The target is the Salmonella secretion system apparatus protein SsaO.

Target sequence: METLLEIIARREKQLRGKLTVLDQQQQAIITEQQICQTRALAVSTRLKELMGWQGTLSCHLLLDKKQQMAGLFTQAQSFLTQRQQLENQYQQLVSRRSELQKNFNALMKKKEKITMVLSDAYYQS

Starting binder: NNIHVTVNLGGSYNPEDVFKAIEKLFEKIREVRESGESEEIKREKIKFIIEVIEFVLELLPYILVIEEIES

Predicted complex (target, then binder):
């Protein structure tokens, strides 16, 4: 038979653990967002370099430039898709963390009320 | 005959430079039409210039993707 305070203590430990895991997951997503953006900027810089040239085009050179830029454009689109996916994942974690924090705060208020009731009962004889 | 077209993309990444390059390529077509070359050579050169115009137009979506990345 568990007491009410023992049930609350077990739930508190569970919520603290879940919040810690979410914080770790949020930090991992932030790191992945930074890497993705850095790589996307590198592709953007390379596209600008290829677009900023002057020169004489032959059939062979035109094909070569088309292939290089198409490859970079595909990479850029992939990084933009990944960036959106990471943002969506981050927002899901923010929402989940807010919900757990609300539950944790409510549990702590319940614990405080029970502790005060028990303290009052002890001093009333 | 090696077919060559000189292109200047303006050294920048904005739509105005793309449109300027296209204007110059249309002037190239006009120059080829008015040249003293054979009709076969004119046709081959004009076909290639049109391919270059198509390539230059493809730069517009590339400009948009750059803006999206950097926004």
């Amino acid at each position: 038979m568990e007491t009410l305070l023992e049930i609350i203590a077990r739930r508190e430990k569970q919520l603290r653990g879940k919040l810690t895991v979410l914080d770790q997951q949020q930090q991992a997503i932030i790191t992945e967002q930074q890497i993705c953006q850095t790589r996307a900027l590198a592709v953007s810089t390379r596209l600008k370099e290829l677009m900023g040239w002057q020169g004489t085009l032959s059939c062979h050179l035109l094909l070569d430039k088309k292939q290089q830029m198409a490859g970079l454009f595909t990479q850029a689109q992939s990084f933009l898709t990944q960036r959106q996916q990471l943002e969506n994942q981050y927002q899901q974690l923010v929402s989940r963390r807010s919900e757990l924090q609300k539950n944790f705060n409510a549990l702590m208020k319940k614990k405080e009320k029970i502790t005060m009731v028990l303290s009052d009962a002890y001093y009333q004889s | 005959n090696n077919i060559h077209v000189t292109v200047n993309l303006g050294g920048s990444y904005n739509p105005e430079d793309v449109f300027k390059a296209i204007e110059k390529l249309f002037e190239k077509i006009r120059e080829v039409r008015e040249s003293g070359e054979s009709e076969e050579i004119k046709r081959e050169k004009i076909k290639f210039i049109i391919e270059v115009i198509e390539f230059v137009l493809e730069l517009l979506p590339y400009i948009l993707v750059i803006e999206e990345i950097e926004s």

All structures and changes in binding described here are computational predictions, not laboratory measurements.

The first candidate mutates the binder with Phe48Met, Leu59Ile and Ile69Val. Phe48 rests on target residues 57–59 and Leu62, Leu59 on target Met51 and Met69, and Ile69 in a patch including target Ala40, Leu41, Ala76 and Leu80. The candidate comes out behind the starting design in the prediction. The replacements lose target Leu57 and Leu62, Met69, and Ala76, respectively, suggesting that hydrophobic character needs the right shape too.

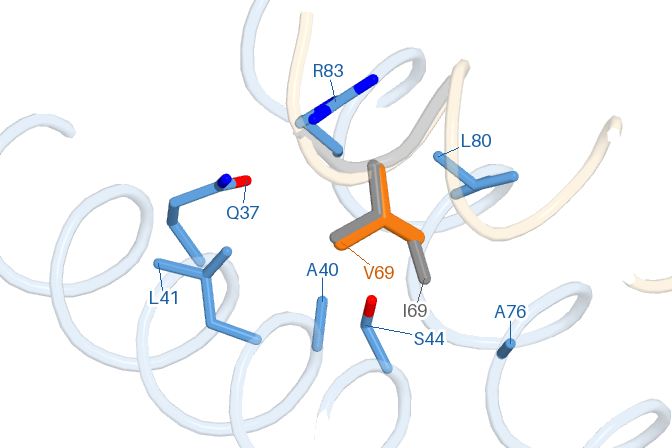
Ile69Val near target Ala40, Ala76 and Leu80, with the old side chain gray, the new one orange and target residues blue. These views use one predicted model apiece and draw its polar contacts as dashes; only those that persist from model to model count as bonds in the text.

Ile3Asp, Leu59Ser and Glu68Asn replace a residue grazing target residues 57–59, the contact with both target methionines, and a salt bridge to target Arg83. The prediction puts this candidate far behind. The binder sits differently, with neither Asp3 nor Ser59 in steady contact; losing hydrophobic surface may contribute.

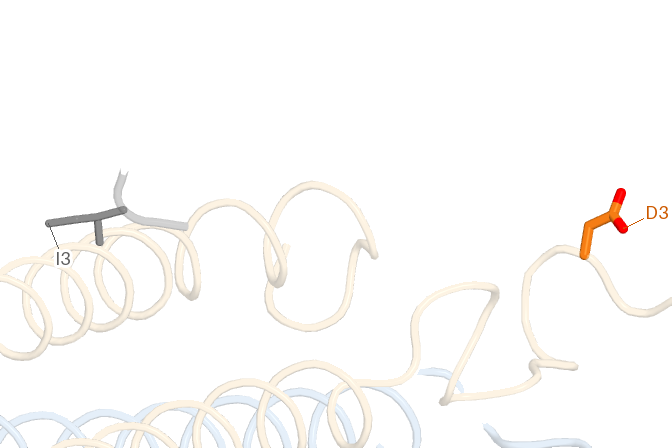
Ile3Asp, with the old binder overlaid on the new pose and no target residue close enough to draw.

The next candidate combines Val5Leu, Ile66Met, Ile69Val and Glu70Tyr. Val5 pairs its backbone with target Leu57, Ile66 touches target Leu47 and Lys48, Ile69 fills its patch, and Glu70 bonds to target Ser44 and Lys48. It falls far behind in the prediction. Leu5 keeps the pairing and Met66 shifts toward target Val43 and Ala76, but Val69 leaves most of the patch and Tyr70 forms neither polar bond, both plausible costs.

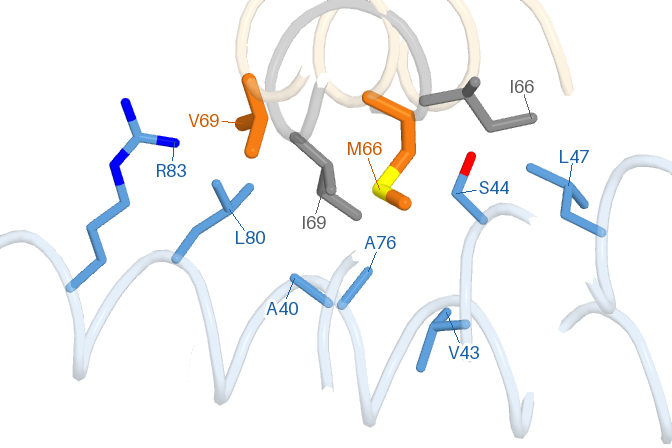
Ile69Val and Ile66Met near target Val43, Leu47, Ala76 and Leu80.

Ile3Arg, Val5Glu and Ile69Trp revisit the grazing contact, the backbone pairing and the patch around target Ala40. Again the result is far behind in the prediction. The pairing survives, and Trp69 reaches target Phe79 but loses the backbone hydrogen bonds to target Gln37 and Arg83. Tryptophan may be too bulky here.

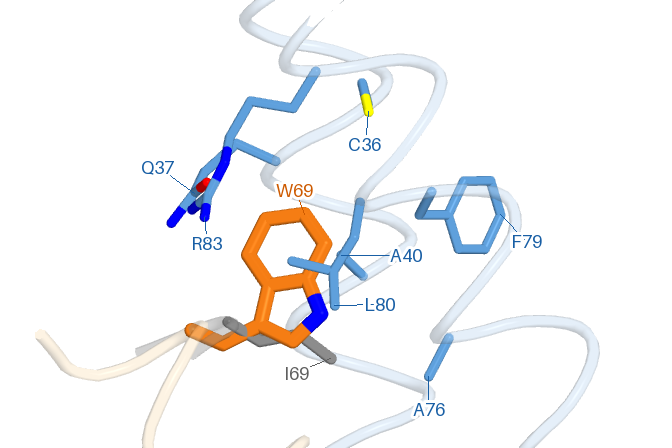
Ile69Trp among target Gln37, Ala40, Phe79 and Arg83.

Val65Ile, Ile66Gln, Glu68Thr and Ile69His alter the end of the binder's second helix, which touches target Leu47, Phe73, Ala76 and Leu80. This candidate comes out far behind, and the prediction finds no reliable placement for it. Making two hydrophobic contacts polar could be responsible, but no contacts are available to check.

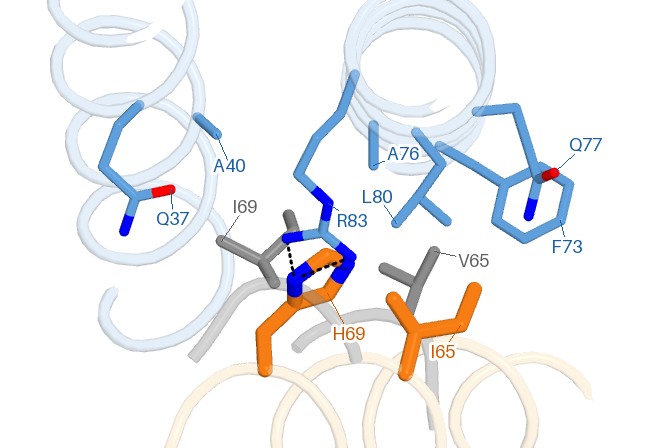
Ile69His and Val65Ile with target Ala40, Phe73, Ala76 and Leu80.

Phe48Trp, Val65Met, Ile66Leu and Glu68Phe change residues lying against target Leu62, Phe73, Leu47 and Arg83, respectively. The prediction places the candidate behind. Trp48 keeps its partners and Met65 and Leu66 add some, but the salt bridge goes, binder Pro61 leaves target Phe73, and binder Ile69 leaves target Ala76. The new side chains may unsettle their neighbours.

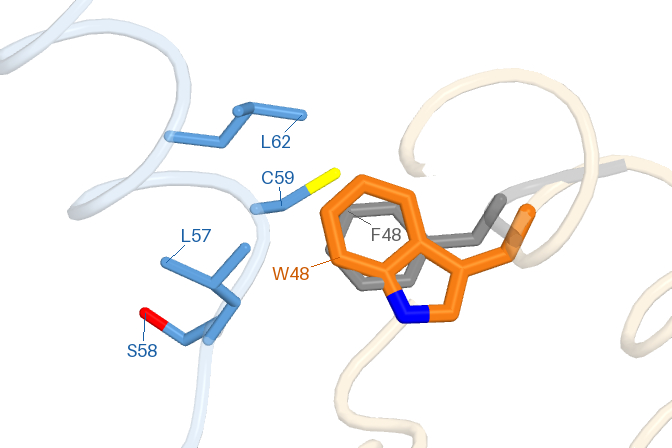
Phe48Trp beside target Leu57, Ser58, Cys59 and Leu62.

In Thr6Gln, Leu59Met and Pro61Asp, the old residues hydrogen-bond to target Thr56, touch the two target methionines, and lean on target Phe73, respectively. This candidate comes out ahead in the prediction and becomes the best design so far. All those contacts persist, and Gln6 adds target Gly55. Methionine's flexibility or the removal of a helical proline may help, though no mutation is isolated.

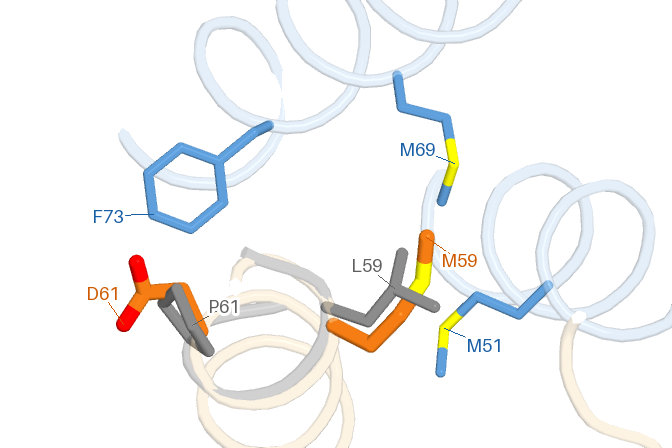
Leu59Met and Pro61Asp with target Met51, Met69 and Phe73.

On this new background come Asn8Thr, Tyr13Val and Glu58Asp. Asn8 touches target Gln54, Tyr13 lies on target Lys48 and Met51, and Glu58 brushes target Lys66. The predicted result is about level, and the mutations are not kept. Val13 gives up Met51 and a hydrogen bond to the Lys48 backbone, so these contacts appear dispensable.

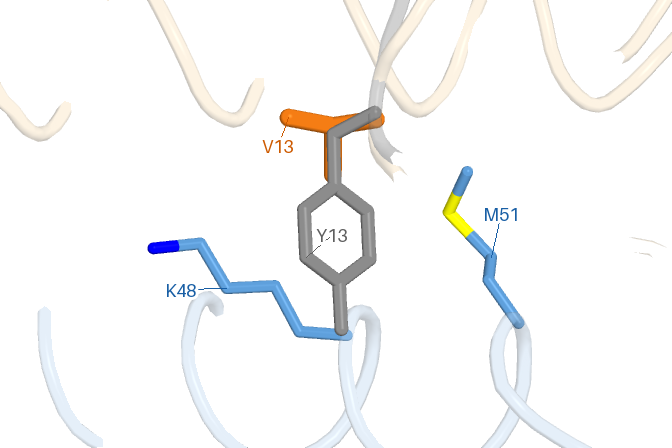
Tyr13Val next to target Lys48 and Met51.

Ile3Phe, Asn8Gly, Leu9Ile and Ile66Lys affect binder residues near target Leu57, Gln54, Met51 and Leu47, respectively. In the prediction, the candidate ends up behind. Gly8 and Ile9 make only faint contact, while Lys66 loses target Ser44 and Leu47 and sits against target Lys48, where like charges may repel.

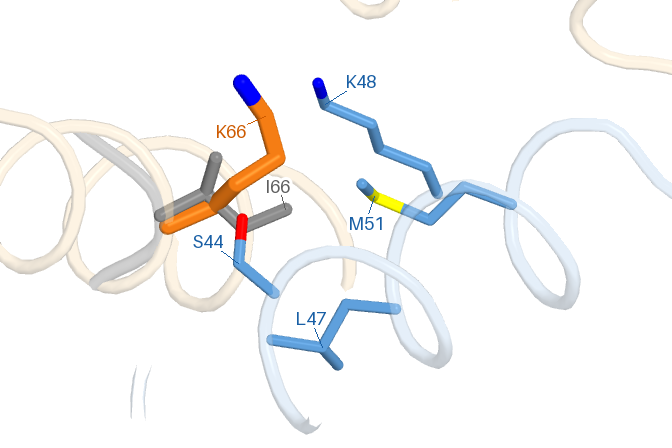
Ile66Lys with target Ser44, Leu47, Lys48 and Met51.

Gln6Glu and Asn8Asp put acids where the binder meets target residues 54–56, and Glu67Arg changes a residue with no steady contact. The prediction leaves this candidate roughly even, so the best design so far stands. Glu6 still bonds to target Thr56 and Asp8 still touches target Gln54, suggesting that charge matters little here.

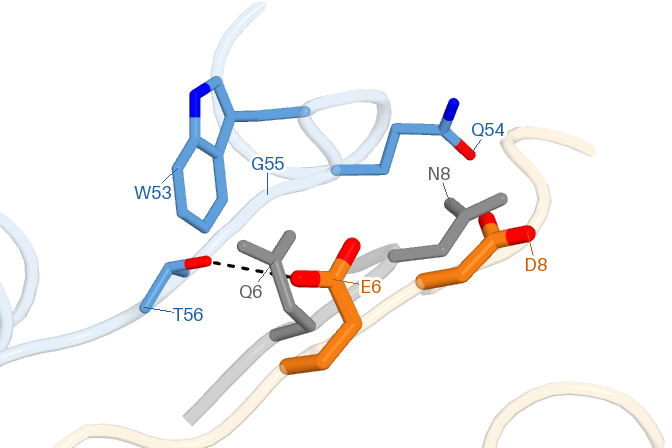
Gln6Glu and Asn8Asp along target Trp53 to Thr56.

Phe48Leu, Tyr62Leu and Ile66Val shrink side chains that cover target Leu57 and Leu62, Met69 and Phe73, and Leu47 and Lys48, respectively. The combination comes out behind in the prediction. Binder Leu62 gains target Leu47 and Met51, but Leu48 loses both its leucine partners and three unchanged binder residues each lose a contact. Looser packing is a likely cause.

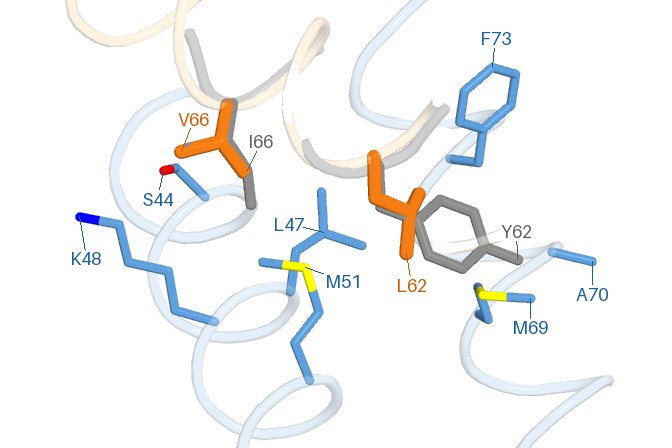
Tyr62Leu and Ile66Val near target Leu47, Met51, Met69 and Phe73.

Next are Tyr13Glu, Val65Tyr, Glu68Tyr and Glu70Gln. Tyr13 and Glu70 both engage target Lys48, Val65 touches target Phe73 and Ala76, and Glu68 touches target Leu80 and Arg83. The candidate lands far behind in the prediction. Glu13 and Tyr68 lack steady contacts, Tyr65 keeps only Phe73, and Gln70 trades the salt bridge and Ser44 bond for a bond to the target's Ala40 backbone. The larger rings may displace the helix end.

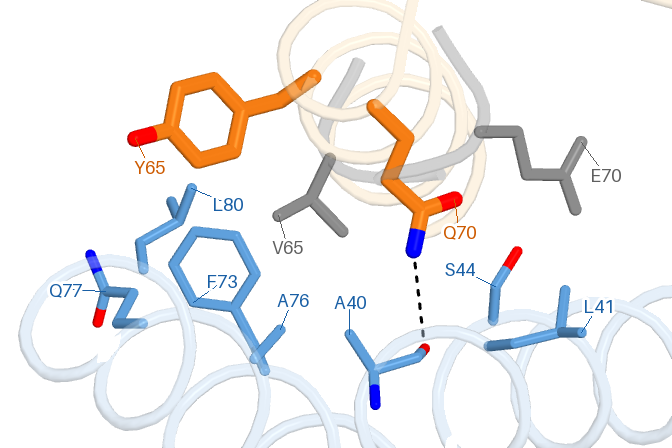
Glu70Gln and Val65Tyr near target Ala40, Ser44, Phe73 and Ala76.

Another candidate carries Leu9Met, Ser12Ala, Phe55Ala and Glu68Ala. Leu9 touches target Met51, Ser12 has no steady partner, Phe55 spans target Leu62, Lys65, Lys66 and Met69, and Glu68 meets target Leu80 and Arg83. The prediction puts it ahead, making it the best design so far. Ala55 keeps only Lys66, but target Trp53 now nestles against binder Val7, Met9, Val56 and Met59 and forms a backbone hydrogen bond with Met9. Removing the phenyl ring may make room for it. Ala68 retains both partners, holding Arg83 through its backbone.

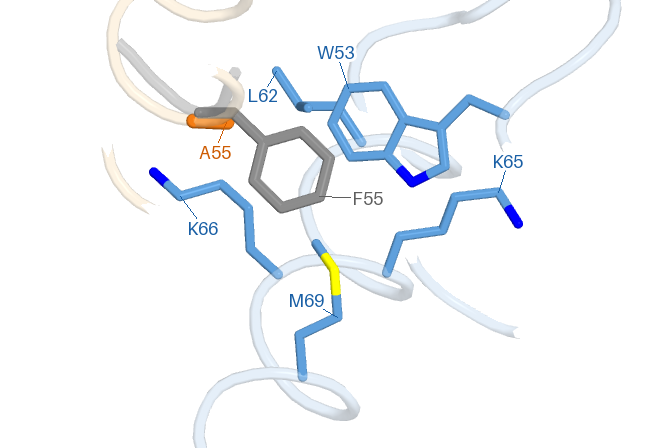
Phe55Ala with target Trp53, Leu62, Lys65, Lys66 and Met69.

From there, Tyr13Gln, Val52Met, Met59Arg and Tyr62Ile are applied. Tyr13 now only brushes target Lys48, Val52 touches target Leu57, Met59 contacts target Met51, Trp53 and Met69, and Tyr62 covers target Leu47, Met51, Met69 and Phe73. This candidate comes out behind in the prediction. Met52 swaps Leu57 for Trp53, Arg59 bonds to the Met51 backbone but loses its other partners, and Ile62 loses Met69. A charge probably suits this hydrophobic cluster poorly.

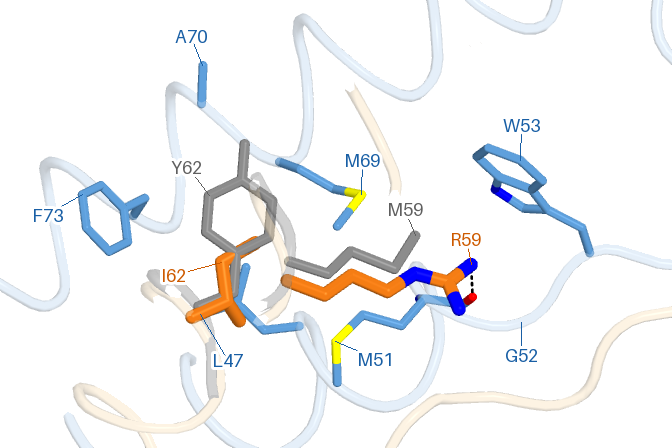
Tyr62Ile and Met59Arg near target Met51, Trp53, Met69 and Phe73.

Val52Ser, Glu58Leu, Met59Gln and Ala68Gly alter the binder's contacts with target Leu57, Lys66, the Trp53 cluster and Leu80, respectively. The predicted outcome is far behind. Ser52 leaves Leu57, Gln59 keeps only target Met51, Gly68 leaves Leu80, and binder Val56 loses Trp53. The loss of nonpolar packing is a likely explanation.

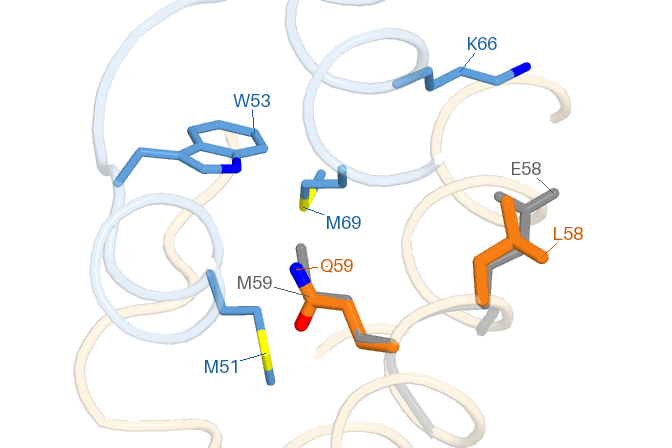
Met59Gln and Glu58Leu with target Met51, Trp53, Lys66 and Met69.

Gln6Glu and Asn8Asp return, again beside target residues 53–56, together with Phe19Leu at a position without steady target contact. The candidate comes out about even in the prediction and is not kept. Glu6 and Asp8 add hydrogen bonds to target Thr56 and Gln54, while binder Val56 loses target Trp53. These changes may offset one another, or the new bonds may add little.

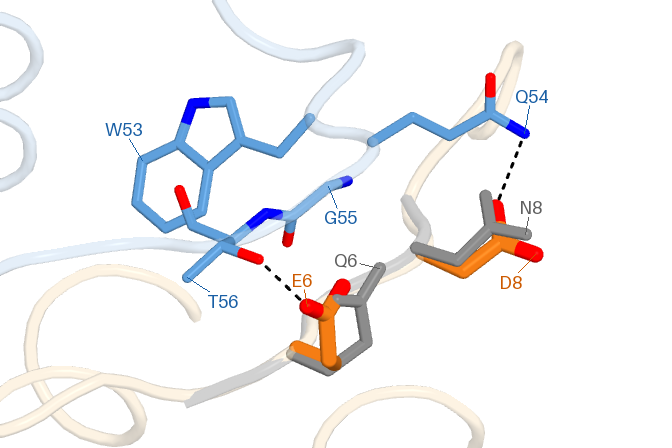
Gln6Glu and Asn8Asp beside target Trp53, Gln54, Gly55 and Thr56.

Val52Met, Ala55Phe and Glu70Asp change residues touching target Leu57, Lys66, and Ser44 and Lys48, respectively. The prediction has this candidate behind. Asp70 preserves both polar bonds, and Phe55 regains its former partners plus target Trp53. However, Met52 only grazes Leu57, binder Val7 loses Trp53 and Leu57, and binder Met59 loses target Met69, consistent with crowding by either larger side chain.

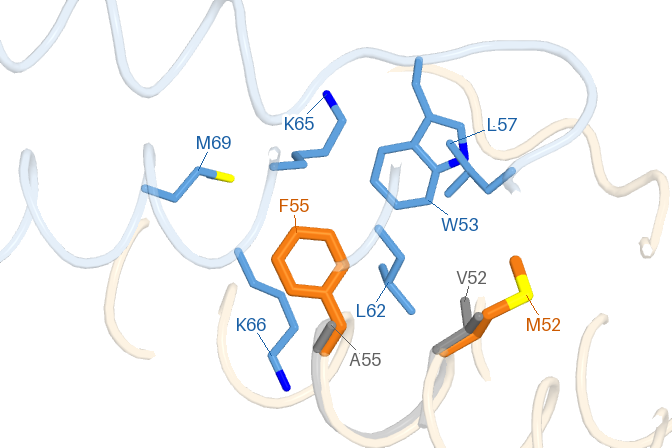
Ala55Phe and Val52Met near target Trp53, Leu57, Leu62 and Met69.

The best design overall carries Thr6Gln, Leu9Met, Ser12Ala, Phe55Ala, Leu59Met, Pro61Asp and Glu68Ala. It comes out ahead of the starting design, with a confidently predicted interface.

Final binder: NNIHVQVNMGGAYNPEDVFKAIEKLFEKIREVRESGESEEIKREKIKFIIEVIEAVLEMLDYILVIEAIES

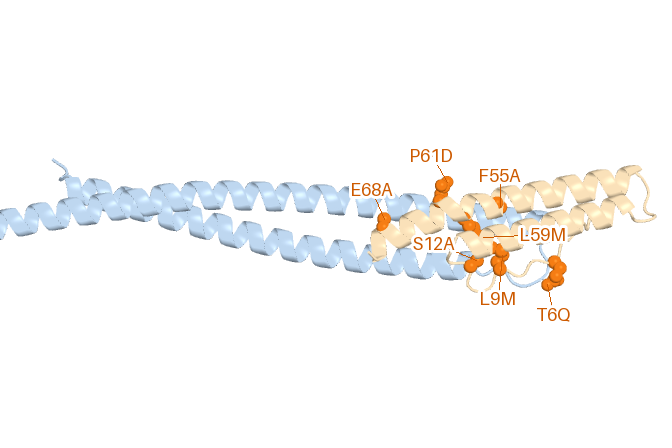
The final complex, with the target pale blue, the binder pale orange and side chains that differ from the start as orange spheres.

Because every candidate combines mutations, preferences at single positions remain inferences. The predictions favor a binder whose residues 5, 7 and 9 pair their backbones with target Leu57, Gly55 and Trp53, while its second helix supplies closely fitted hydrophobic side chains. These are Phe48 and Val52 against target Leu57, Val56 and Met59 against target Trp53, and Tyr62 across target Leu47, Met51, Met69 and Phe73, with a small residue at binder position 55. Toward the helix end, they favor Val65 on target Phe73 and Ala76, Ile66 on target Leu47, Ile69 between target Ala40 and Leu80, and an acid at position 70 facing target Ser44 and Lys48.

Binder positions 6 and 8 tolerate acids, and position 68 needs no salt bridge. The changes to avoid, judging by the predictions, are polar or charged residues at binder positions 52, 59, 66 and 69, reshaping Phe48 or Ile69, and adding bulk at 52, 55, 65 or 68.